# Side-chain swaps in a minibinder against a plastocyanin-like protein

The binder covered a strand-rich surface of a plastocyanin-like protein from Pentapetalae, where aliphatic and aromatic side chains lay among charged ones. All structures and outcomes were computed, and none was confirmed by experiment.

Target sequence: MVHGRDPVLHDVGGGRQNWKPGVNFSDWSTHQHFYIGDWLYFGFDKNLYSVLEVNKSNQESCNEADFITNITKGGRDVFELKEARPYYFISGRGFCFQGMKLSVNVENTPPALPPSPGGSSFPPKFFGHSHLPMLVASVFWLFVG

Starting binder, 91 residues: SSSKVAPMEVDGVILTATVYVRLDDDGDVDFDIIVKYKGKKGSVHEEKSKAEEVMEVTAIIKVDDVEVEVNVKATYKGDDEFDLEVEVEEL

Predicted structure:
């Protein structure tokens, strides 16, 4: 791959069925790094809980009526982190007051990871040699080629 | 856990299938397949009991007006790691 790290799927709450009361989501979240393109995985009993994206003010007040996105489908639901900003989530029906709320801070994608040992790509000499004698125009030409 | 991205082009737009394979504490192997196309997504979750070293999952996922078949072959390597072969085909 020429750019970006592979997207990570983050198990909310640290487990496959951990969107539930009694989990310290703040503690879980602060020990993670979230980048643009990553996914949150919410595992829960759909008959008991829901997942709603809300703004900060509505998370603090546990106001589900004015949600941004209803993520709830089957109880194994994923959400794409599309922007480098904080995101806020709650469960409705009073469970937000019981601690079912999550805040994640999403950062810009880090630089691409180096290729794995033994998986080296095509040597760049064909592109470098062909264009170096002409003059190194700019890094832009490498991305066009 | 292990993951793999399998891109393909559909009607001039890139469709991606991202496959996540993870061993659960219960001895099950969880497969999560997320297909992204034109800003929309579809996803499937499958579980297999870890019976042998090699596991195969086939998922059919509809995103927008496109339906794809995702074929995953996962070979367990130990320590919650897998070698993944992923094929995506438009139906």
């Amino acid at each position: 791959m020429v750019h970006g790290r592979d997207p990570v799927l983050h198990d909310v709450g640290g487990g496959r069925q951990n969107w539930k009361p009694g989990v310290n989501f703040s503690d879980w979240s602060t020990h993670q790094h979230f980048y643009i393109g990553d996914w949150l995985y919410f595992g829960f009993d759909k008959n008991l809980y829901s997942v709603l994206e809300v703004n900060k003010s509505n998370q603090e007040s546990c106001n589900e009526a004015d949600f941004i996105t209803n993520i709830t489908k089957g109880g194994r639901d994923v959400f794409e982190l599309k922007e480098a900003r904080p995101y806020y989530f709650i469960s409705g029906r009073g469970f937000c007051f019981q601690g079912m709320k999550l805040s994640v801070n999403v950062e810009n994608t880090p630089p691409a990871l180096p290729p794995s040992p033994g998986g080296s790509s095509f040597p760049p000499k064909f592109f470098g040699h062909s264009h170096l004698p002409m003059l190194v125009a700019s890094v832009f030409w490498l991305f066009v080629g | 856990s292990s993951s793999k991205v399998a891109p393909m082009e559909v009607d001039g737009v890139i469709l991606t299938a991202t496959v996540y394979v993870r061993l659960d504490d219960d001895g099950d192997v969880d497969f999560d397949i997320i297909v992204k196309y034109k800003g929309k997504k579809g996803s499937v979750h499958e579980e297999k009991s870890k019976a042998e070293e090699v596991m195969e999952v086939t998922a059919i996922i509809k995103v927008d007006d496109v339906e794809v078949e995702v074929n995953v072959k996962a070979t367990y390597k130990g320590d919650d790691e897998f070698d993944l072969e992923v094929e995506v085909e438009e139906l």

The target's strands presented Val8, Leu9, Trp39, Tyr41 and Val78 alongside the charged Asp11, Arg76 and Glu80, while loops supplied Asp6, Pro7 and Arg16. Each trial swapped binder residues in the best design so far, called the reference, and was compared with it.

## 1. p.Arg22Gln

In the computational screen, p.Arg22Gln was predicted to weaken binding. On binder strand 2, Arg22 had formed a salt bridge with target Asp11, despite lying against the like-charged target Arg16. Neutral glutamine could not keep that charge pairing, which may explain why the variant could not be placed reliably.

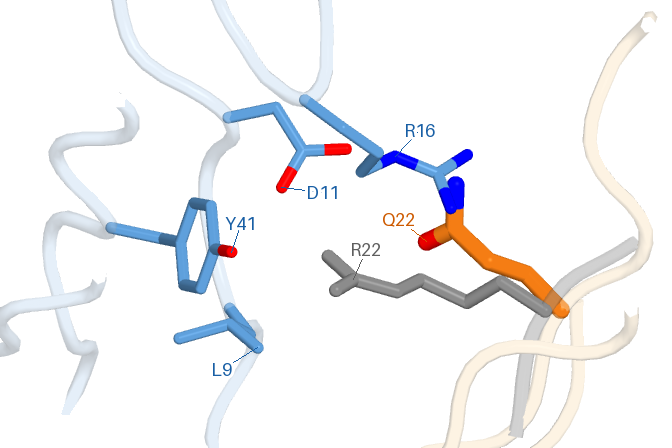
The p.Arg22Gln swap overlaid on the reference pose near target Asp11 and Arg16, with the old side chain gray, the new one orange and target residues blue. In every panel, a dashed line is a polar contact in that particular model; the text goes by what most predictions agree on, which may be fewer bonds.

## 2. p.Gly39Tyr

The p.Gly39Tyr swap loosened the binder's modelled hold. This loop glycine had only grazed target Lys82, and the variant's position was uncertain. Tyrosine may have restricted the loop, but the contacts offered no explanation.

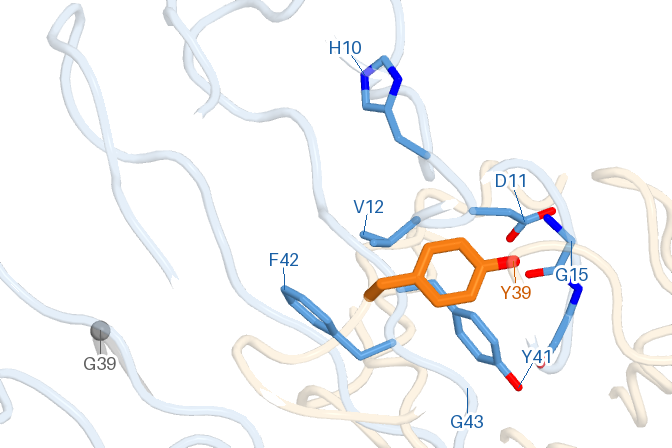
The p.Gly39Tyr swap overlaid on the reference pose near target Asp11, Arg16 and Tyr41.

## 3. p.Tyr20His, p.Arg22Leu and p.Asp24Ile

The form carrying p.Tyr20His, p.Arg22Leu and p.Asp24Ile, all on strand 2, was predicted to perform worse than the reference. Tyr20 had rested on target Pro7, Val8 and Leu9 and hydrogen-bonded to the Pro7 backbone, whereas Asp24 had only brushed target Arg16. No dependable pose emerged. The smaller, more polar ring and the loss of Arg22's charge were both plausible causes.

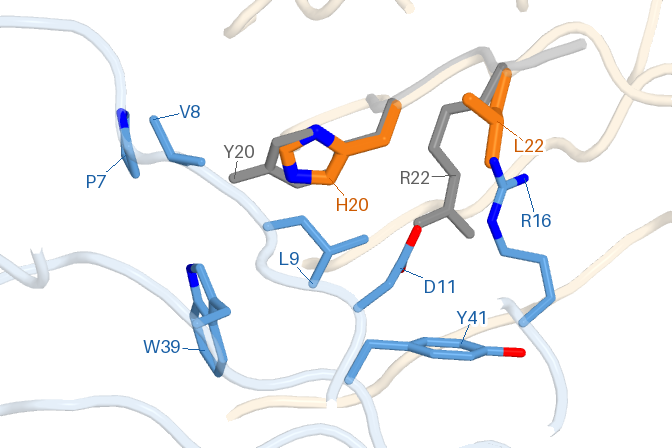
The p.Tyr20His and p.Arg22Leu swaps overlaid on the reference pose near target Pro7, Leu9 and Asp11.

## 4. p.Asp32Thr, p.Lys36Ile and p.Gly39Ala

Together, p.Asp32Thr, p.Lys36Ile and p.Gly39Ala were predicted to weaken binding. On strand 3, Asp32 had lain against target Leu9 and Tyr41, and Lys36 had paired with target Glu80. Isoleucine could not form that salt bridge, but the pose was unresolved and no single swap could be blamed.

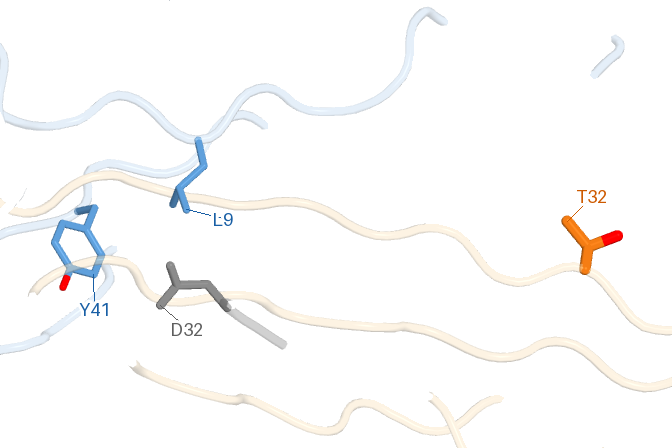
The p.Asp32Thr swap overlaid on the reference pose near target Leu9 and Tyr41.

## 5. p.His45Lys

With p.His45Lys, the computed grip was looser. His45, on strand 4, had leaned on target Arg76. The variant found no convincing placement, possibly because lysine brought a positive charge next to that arginine.

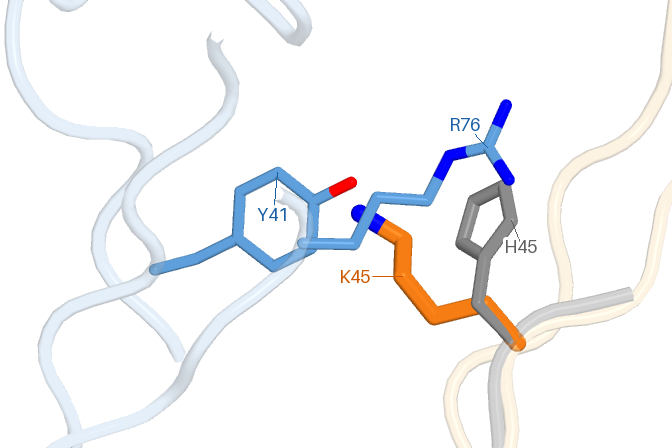
The p.His45Lys swap overlaid on the reference pose near target Tyr41 and Arg76.

## 6. p.Arg22Glu

The p.Arg22Glu form fared worse than the reference in the prediction, and its pose was uncertain. Glutamate might have complemented target Arg16, but it probably repelled target Asp11, the arginine's former partner.

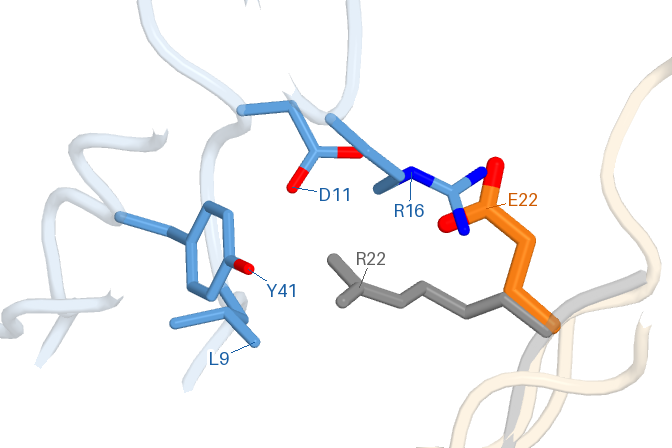
The p.Arg22Glu swap overlaid on the reference pose near target Asp11 and Arg16.

## 7. p.Asp32Leu

The p.Asp32Leu swap was predicted to strengthen binding greatly. Aspartate had held a charge against target Leu9 and Tyr41, whereas leucine met Leu9 with a nonpolar side chain, probably avoiding the cost of stripping water from a carboxylate. The binder shifted, bringing its Tyr20 onto target Trp39, its Arg22 onto target Leu9 and its Asp24 into a salt bridge with target Arg16. This variant became the reference.

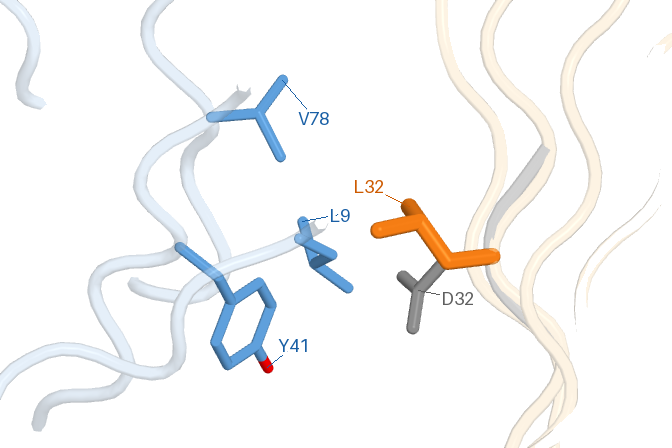
The p.Asp32Leu swap near target Leu9, Tyr41 and Val78, with the old binder overlaid on the new pose.

## 8. p.Arg22Gln

In the Leu32 background, p.Arg22Gln left the modelled hold far looser, with no reliable pose. Arg22 had been touching target Leu9 and Arg16 while pairing with Asp11, and the shorter, neutral glutamine apparently could not stand in for it here.

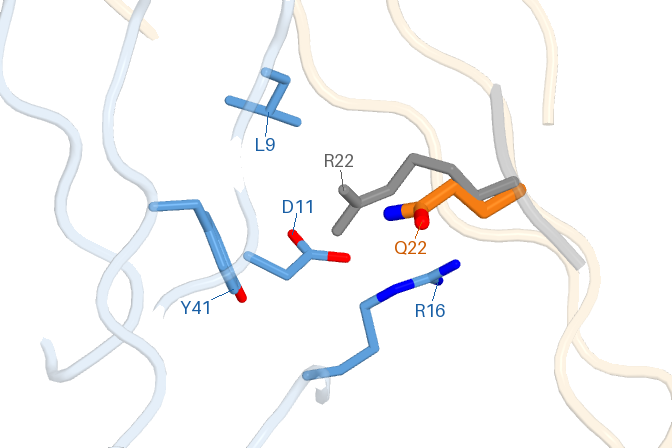
The p.Arg22Gln swap overlaid on the reference pose near target Leu9, Asp11 and Arg16.

## 9. p.Pro7Val, p.Glu9Trp and p.Glu85Ile

The form with p.Pro7Val and p.Glu9Trp on strand 1 and p.Glu85Ile on strand 7 was predicted to perform worse. None of these positions touched the target consistently, before or after. The pose moved and binder Val5 left target Asp6, suggesting an indirect effect.

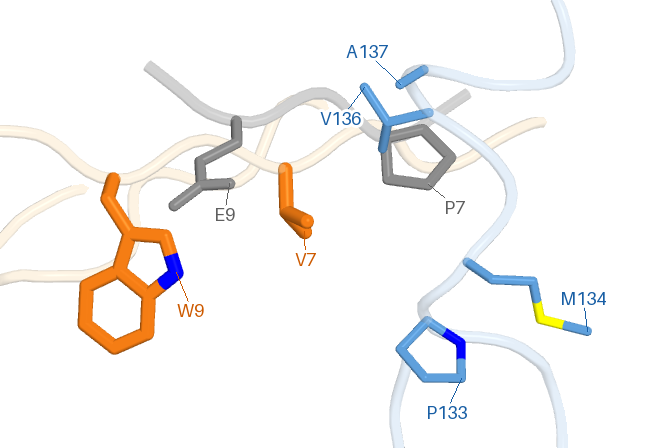
The p.Pro7Val and p.Glu9Trp swaps with target Pro133, Met134, Val136 and Ala137.

## 10. p.Val5Ile, p.Arg22Leu and p.Asn71Ser

Combined, p.Val5Ile, p.Arg22Leu and p.Asn71Ser were predicted to weaken binding sharply. Ile5 kept valine's contact with target Asp6, and position 71 stayed clear of the interface. Leu22 lay against target Arg16 and Tyr41 but could not pair with Asp11, making it the likeliest cause. As the binder shifted, its Asp28 and Asp30 reached target Arg76, but the Tyr20, Asp24 and Leu32 contacts with target Trp39, Arg16 and Leu9, respectively, disappeared.

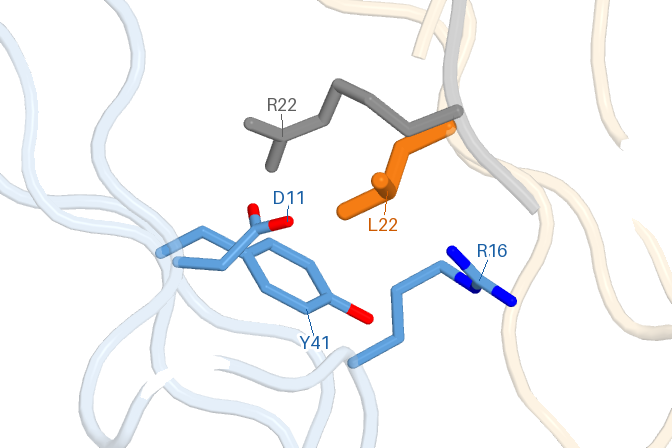
The p.Arg22Leu swap near target Asp11, Arg16 and Tyr41, with the old binder overlaid on the new pose.

## 11. p.Arg22Lys, p.His45Gln and p.Glu90Lys

The swaps p.Arg22Lys, p.His45Gln and p.Glu90Lys left the computed hold much looser, and the binder could not be positioned with confidence. Lysine at 22 kept the charge but lacked arginine's broad hydrogen-bonding head. His45 had hydrogen-bonded to target Arg76, while Glu90 had no stable partner. Their separate effects were unknown.

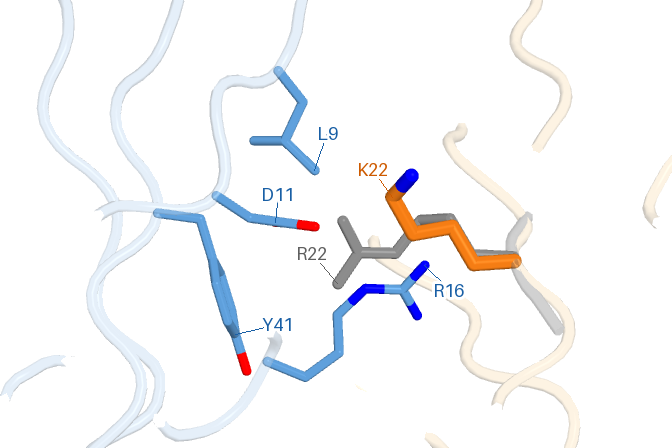
The p.Arg22Lys swap overlaid on the reference pose near target Leu9, Asp11 and Arg16.

## 12. p.Arg22Glu, p.Leu23Val and p.Glu87Lys

The form with p.Arg22Glu, p.Leu23Val and p.Glu87Lys performed far worse in the prediction and had no trustworthy pose. Leu23 had only skimmed target Arg16, and Glu87 had no lasting contact. Charge reversal beside target Asp11 was the probable cause, consistent with trial 6.

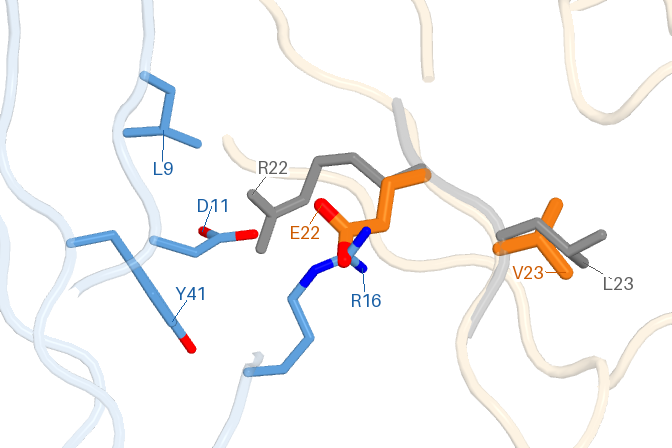
The p.Arg22Glu and p.Leu23Val swaps overlaid on the reference pose near target Asp11 and Arg16.

## 13. p.Glu90Arg

The p.Glu90Arg swap was predicted to leave binding essentially unchanged. Neither side chain at this strand 7 position engaged the target, although the pose shifted and binder Asp30 settled against target Arg16. The reference was retained.

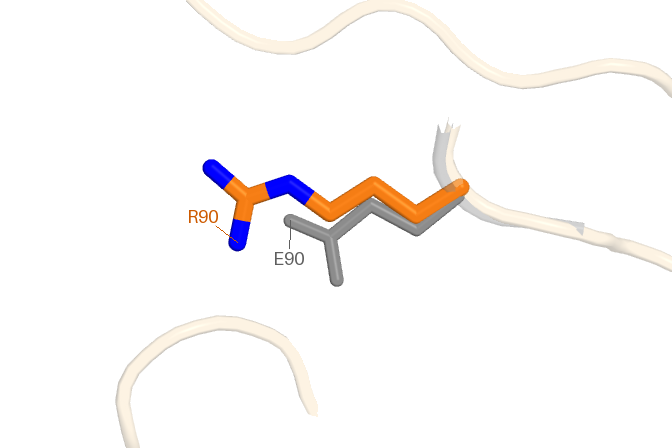
The p.Glu90Arg swap, with no target residue close enough to be drawn.

## 14. p.Tyr20Phe, p.Lys41Ile and p.Glu46His

With p.Tyr20Phe, p.Lys41Ile and p.Glu46His, the modelled hold was tighter. Phe20 gave up the hydrogen bond to the target Pro7 backbone but covered Pro7 as well as Val8, Leu9 and Trp39, a nonpolar patch suited to its ring. In a binder loop, Ile41 kept lysine's contact with target Trp39 but not Val78. Position 46 made no persistent contact.

In the shifted pose, binder Ser3 hydrogen-bonded to the target Pro7 backbone, and Val5 moved from target Asp6 to Pro7. Binder Lys36 left target Trp39, and Glu47 lost its salt bridge to target Arg76. All three swaps entered the reference, with none individually credited.

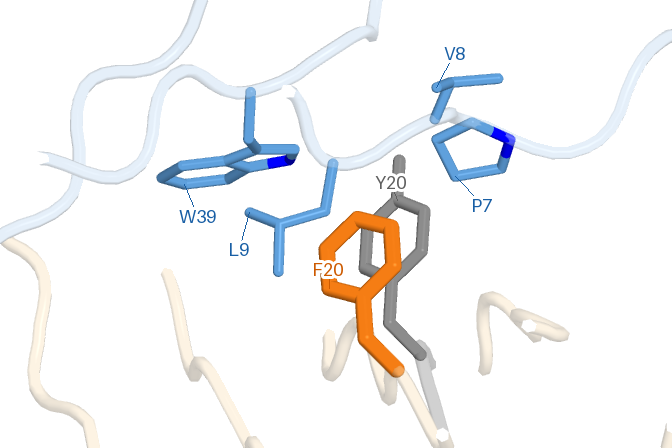
The p.Tyr20Phe swap near target Pro7, Val8, Leu9 and Trp39.

## 15. p.Ile14Val, p.Arg22Gln and p.Asp25Glu

The form with p.Ile14Val, p.Arg22Gln and p.Asp25Glu was predicted to perform on a par with the reference and was not adopted. Positions 14 and 25 stayed off the interface, and binder Asp24 lost its salt bridge to target Arg16. Gln22 replaced arginine's contacts with a hydrogen bond to target Asp11. Unlike in trials 1 and 8, glutamine was tolerated, perhaps because the rest of the interface now held it within reach of Asp11.

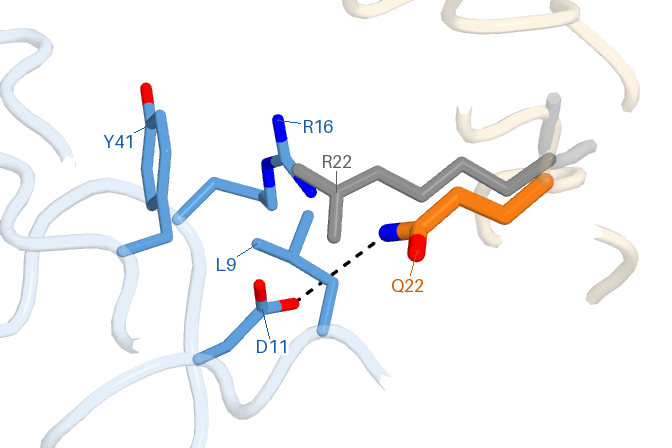
The p.Arg22Gln swap near target Leu9, Asp11 and Arg16.

## 16. p.Asp25Glu

Alone, p.Asp25Glu was predicted to leave binding about the same, and the reference stood. The loop residue kept its charge and still had no regular target partner, although the backbone of binder Leu23 gained a hydrogen bond to target Arg16.

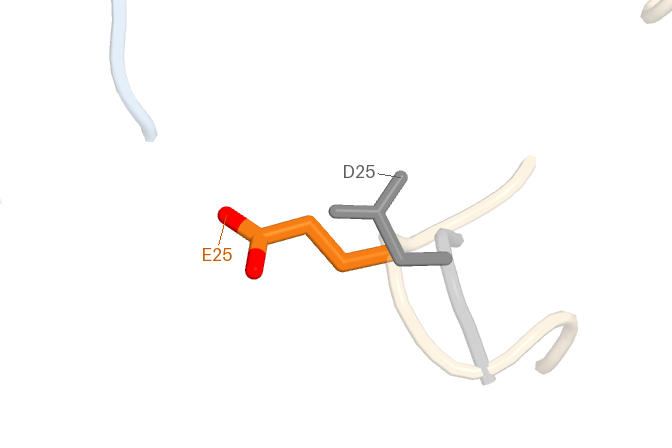
The p.Asp25Glu swap, with no target residue close enough to be drawn.

## 17. p.Val13Glu

The p.Val13Glu swap left the computed hold much as it was and was not kept. Neither residue at this strand 2 position engaged the target. The hydrogen bond from binder Leu23 to target Arg16 reappeared, again without evident benefit.

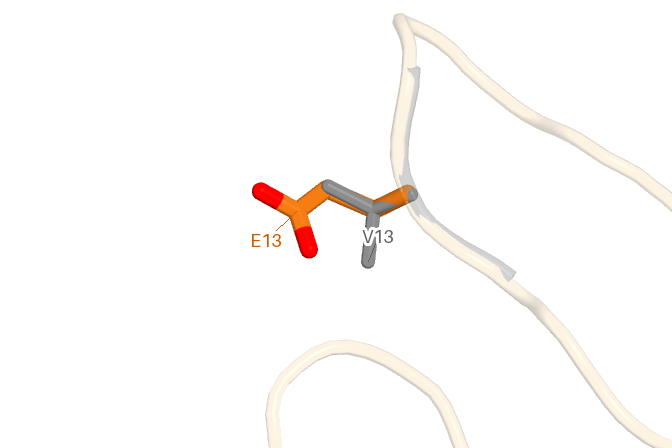
The p.Val13Glu swap, with the old binder overlaid on the new pose and no target residue close enough to be drawn.

## 18. p.Thr18Val, p.Asp25Glu and p.His45Phe

The form with p.Thr18Val, p.Asp25Glu and p.His45Phe was predicted to outperform the reference. On strand 2, Thr18 had scarcely reached target Pro7 and Trp39, whereas valine, with a methyl in place of the hydroxyl, packed against Trp39. Phe45 lost histidine's contacts with target Tyr41 and Arg76, and Glu25 stayed off the interface.

Binder Asp30 replaced Asp24 as the salt-bridge partner of target Arg16, which also bonded to the Leu23 backbone. Binder Leu32 moved from target Leu9 to Tyr41, and Ile41 left target Trp39. Since p.Asp25Glu alone had been neutral, the gain probably involved one or both of the other swaps. All three were kept.

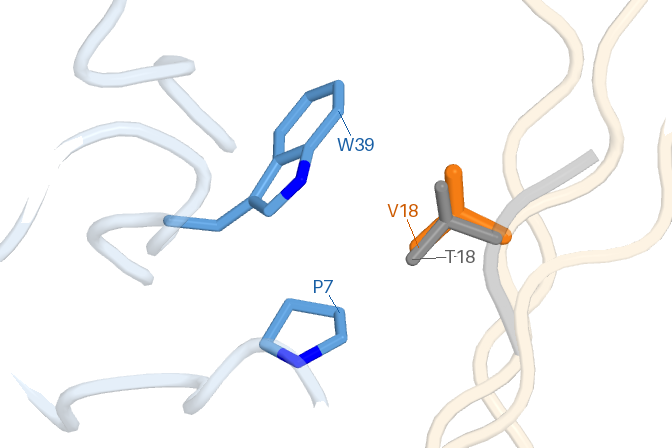
The p.Thr18Val swap near target Pro7 and Trp39.

## Final design and target preferences

The best design came from trial 18 and carried p.Thr18Val, p.Tyr20Phe, p.Asp25Glu, p.Asp32Leu, p.Lys41Ile, p.His45Phe and p.Glu46His. It was predicted to bind far better than the starting design, with a confidently modelled interface.

Final binder: SSSKVAPMEVDGVILTAVVFVRLDEDGDVDFLIIVKYKGKIGSVFHEKSKAEEVMEVTAIIKVDDVEVEVNVKATYKGDDEFDLEVEVEEL

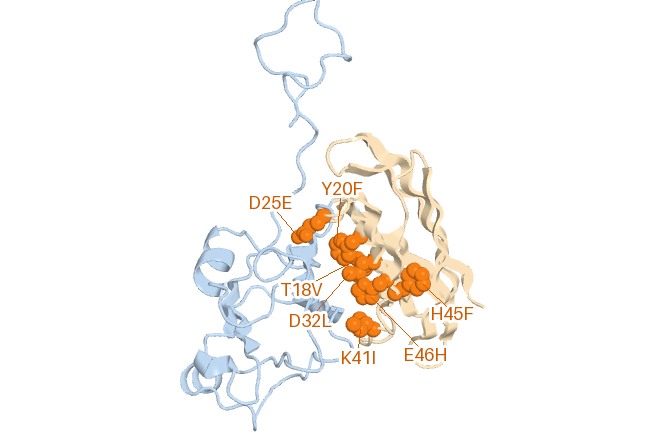
The whole final complex, with the target pale blue, the binder pale orange and side chains that differ from the start as orange spheres.

The predictions favored a nonpolar center. Binder Phe20 covered target Pro7, Val8, Leu9 and Trp39, while Val18, Leu32 and Ile34 between them met target Trp39, Tyr41 and Val78. Leucine in place of aspartate at 32 was the only gain traced to a single swap.

Around that center, the favored design offered complementary polar partners: binder Arg22 for target Asp11, Asp30 for target Arg16 and Lys36 for target Glu80. Binder Ser3 and His46 hydrogen-bonded to the target backbone at Pro7 and Arg76, respectively. Arginine was the safest choice at 22, with glutamine tolerated in only one background. The predictions argued against aspartate at 32, glutamate or leucine at 22, tyrosine at 39 and lysine at 45 beside target Arg76.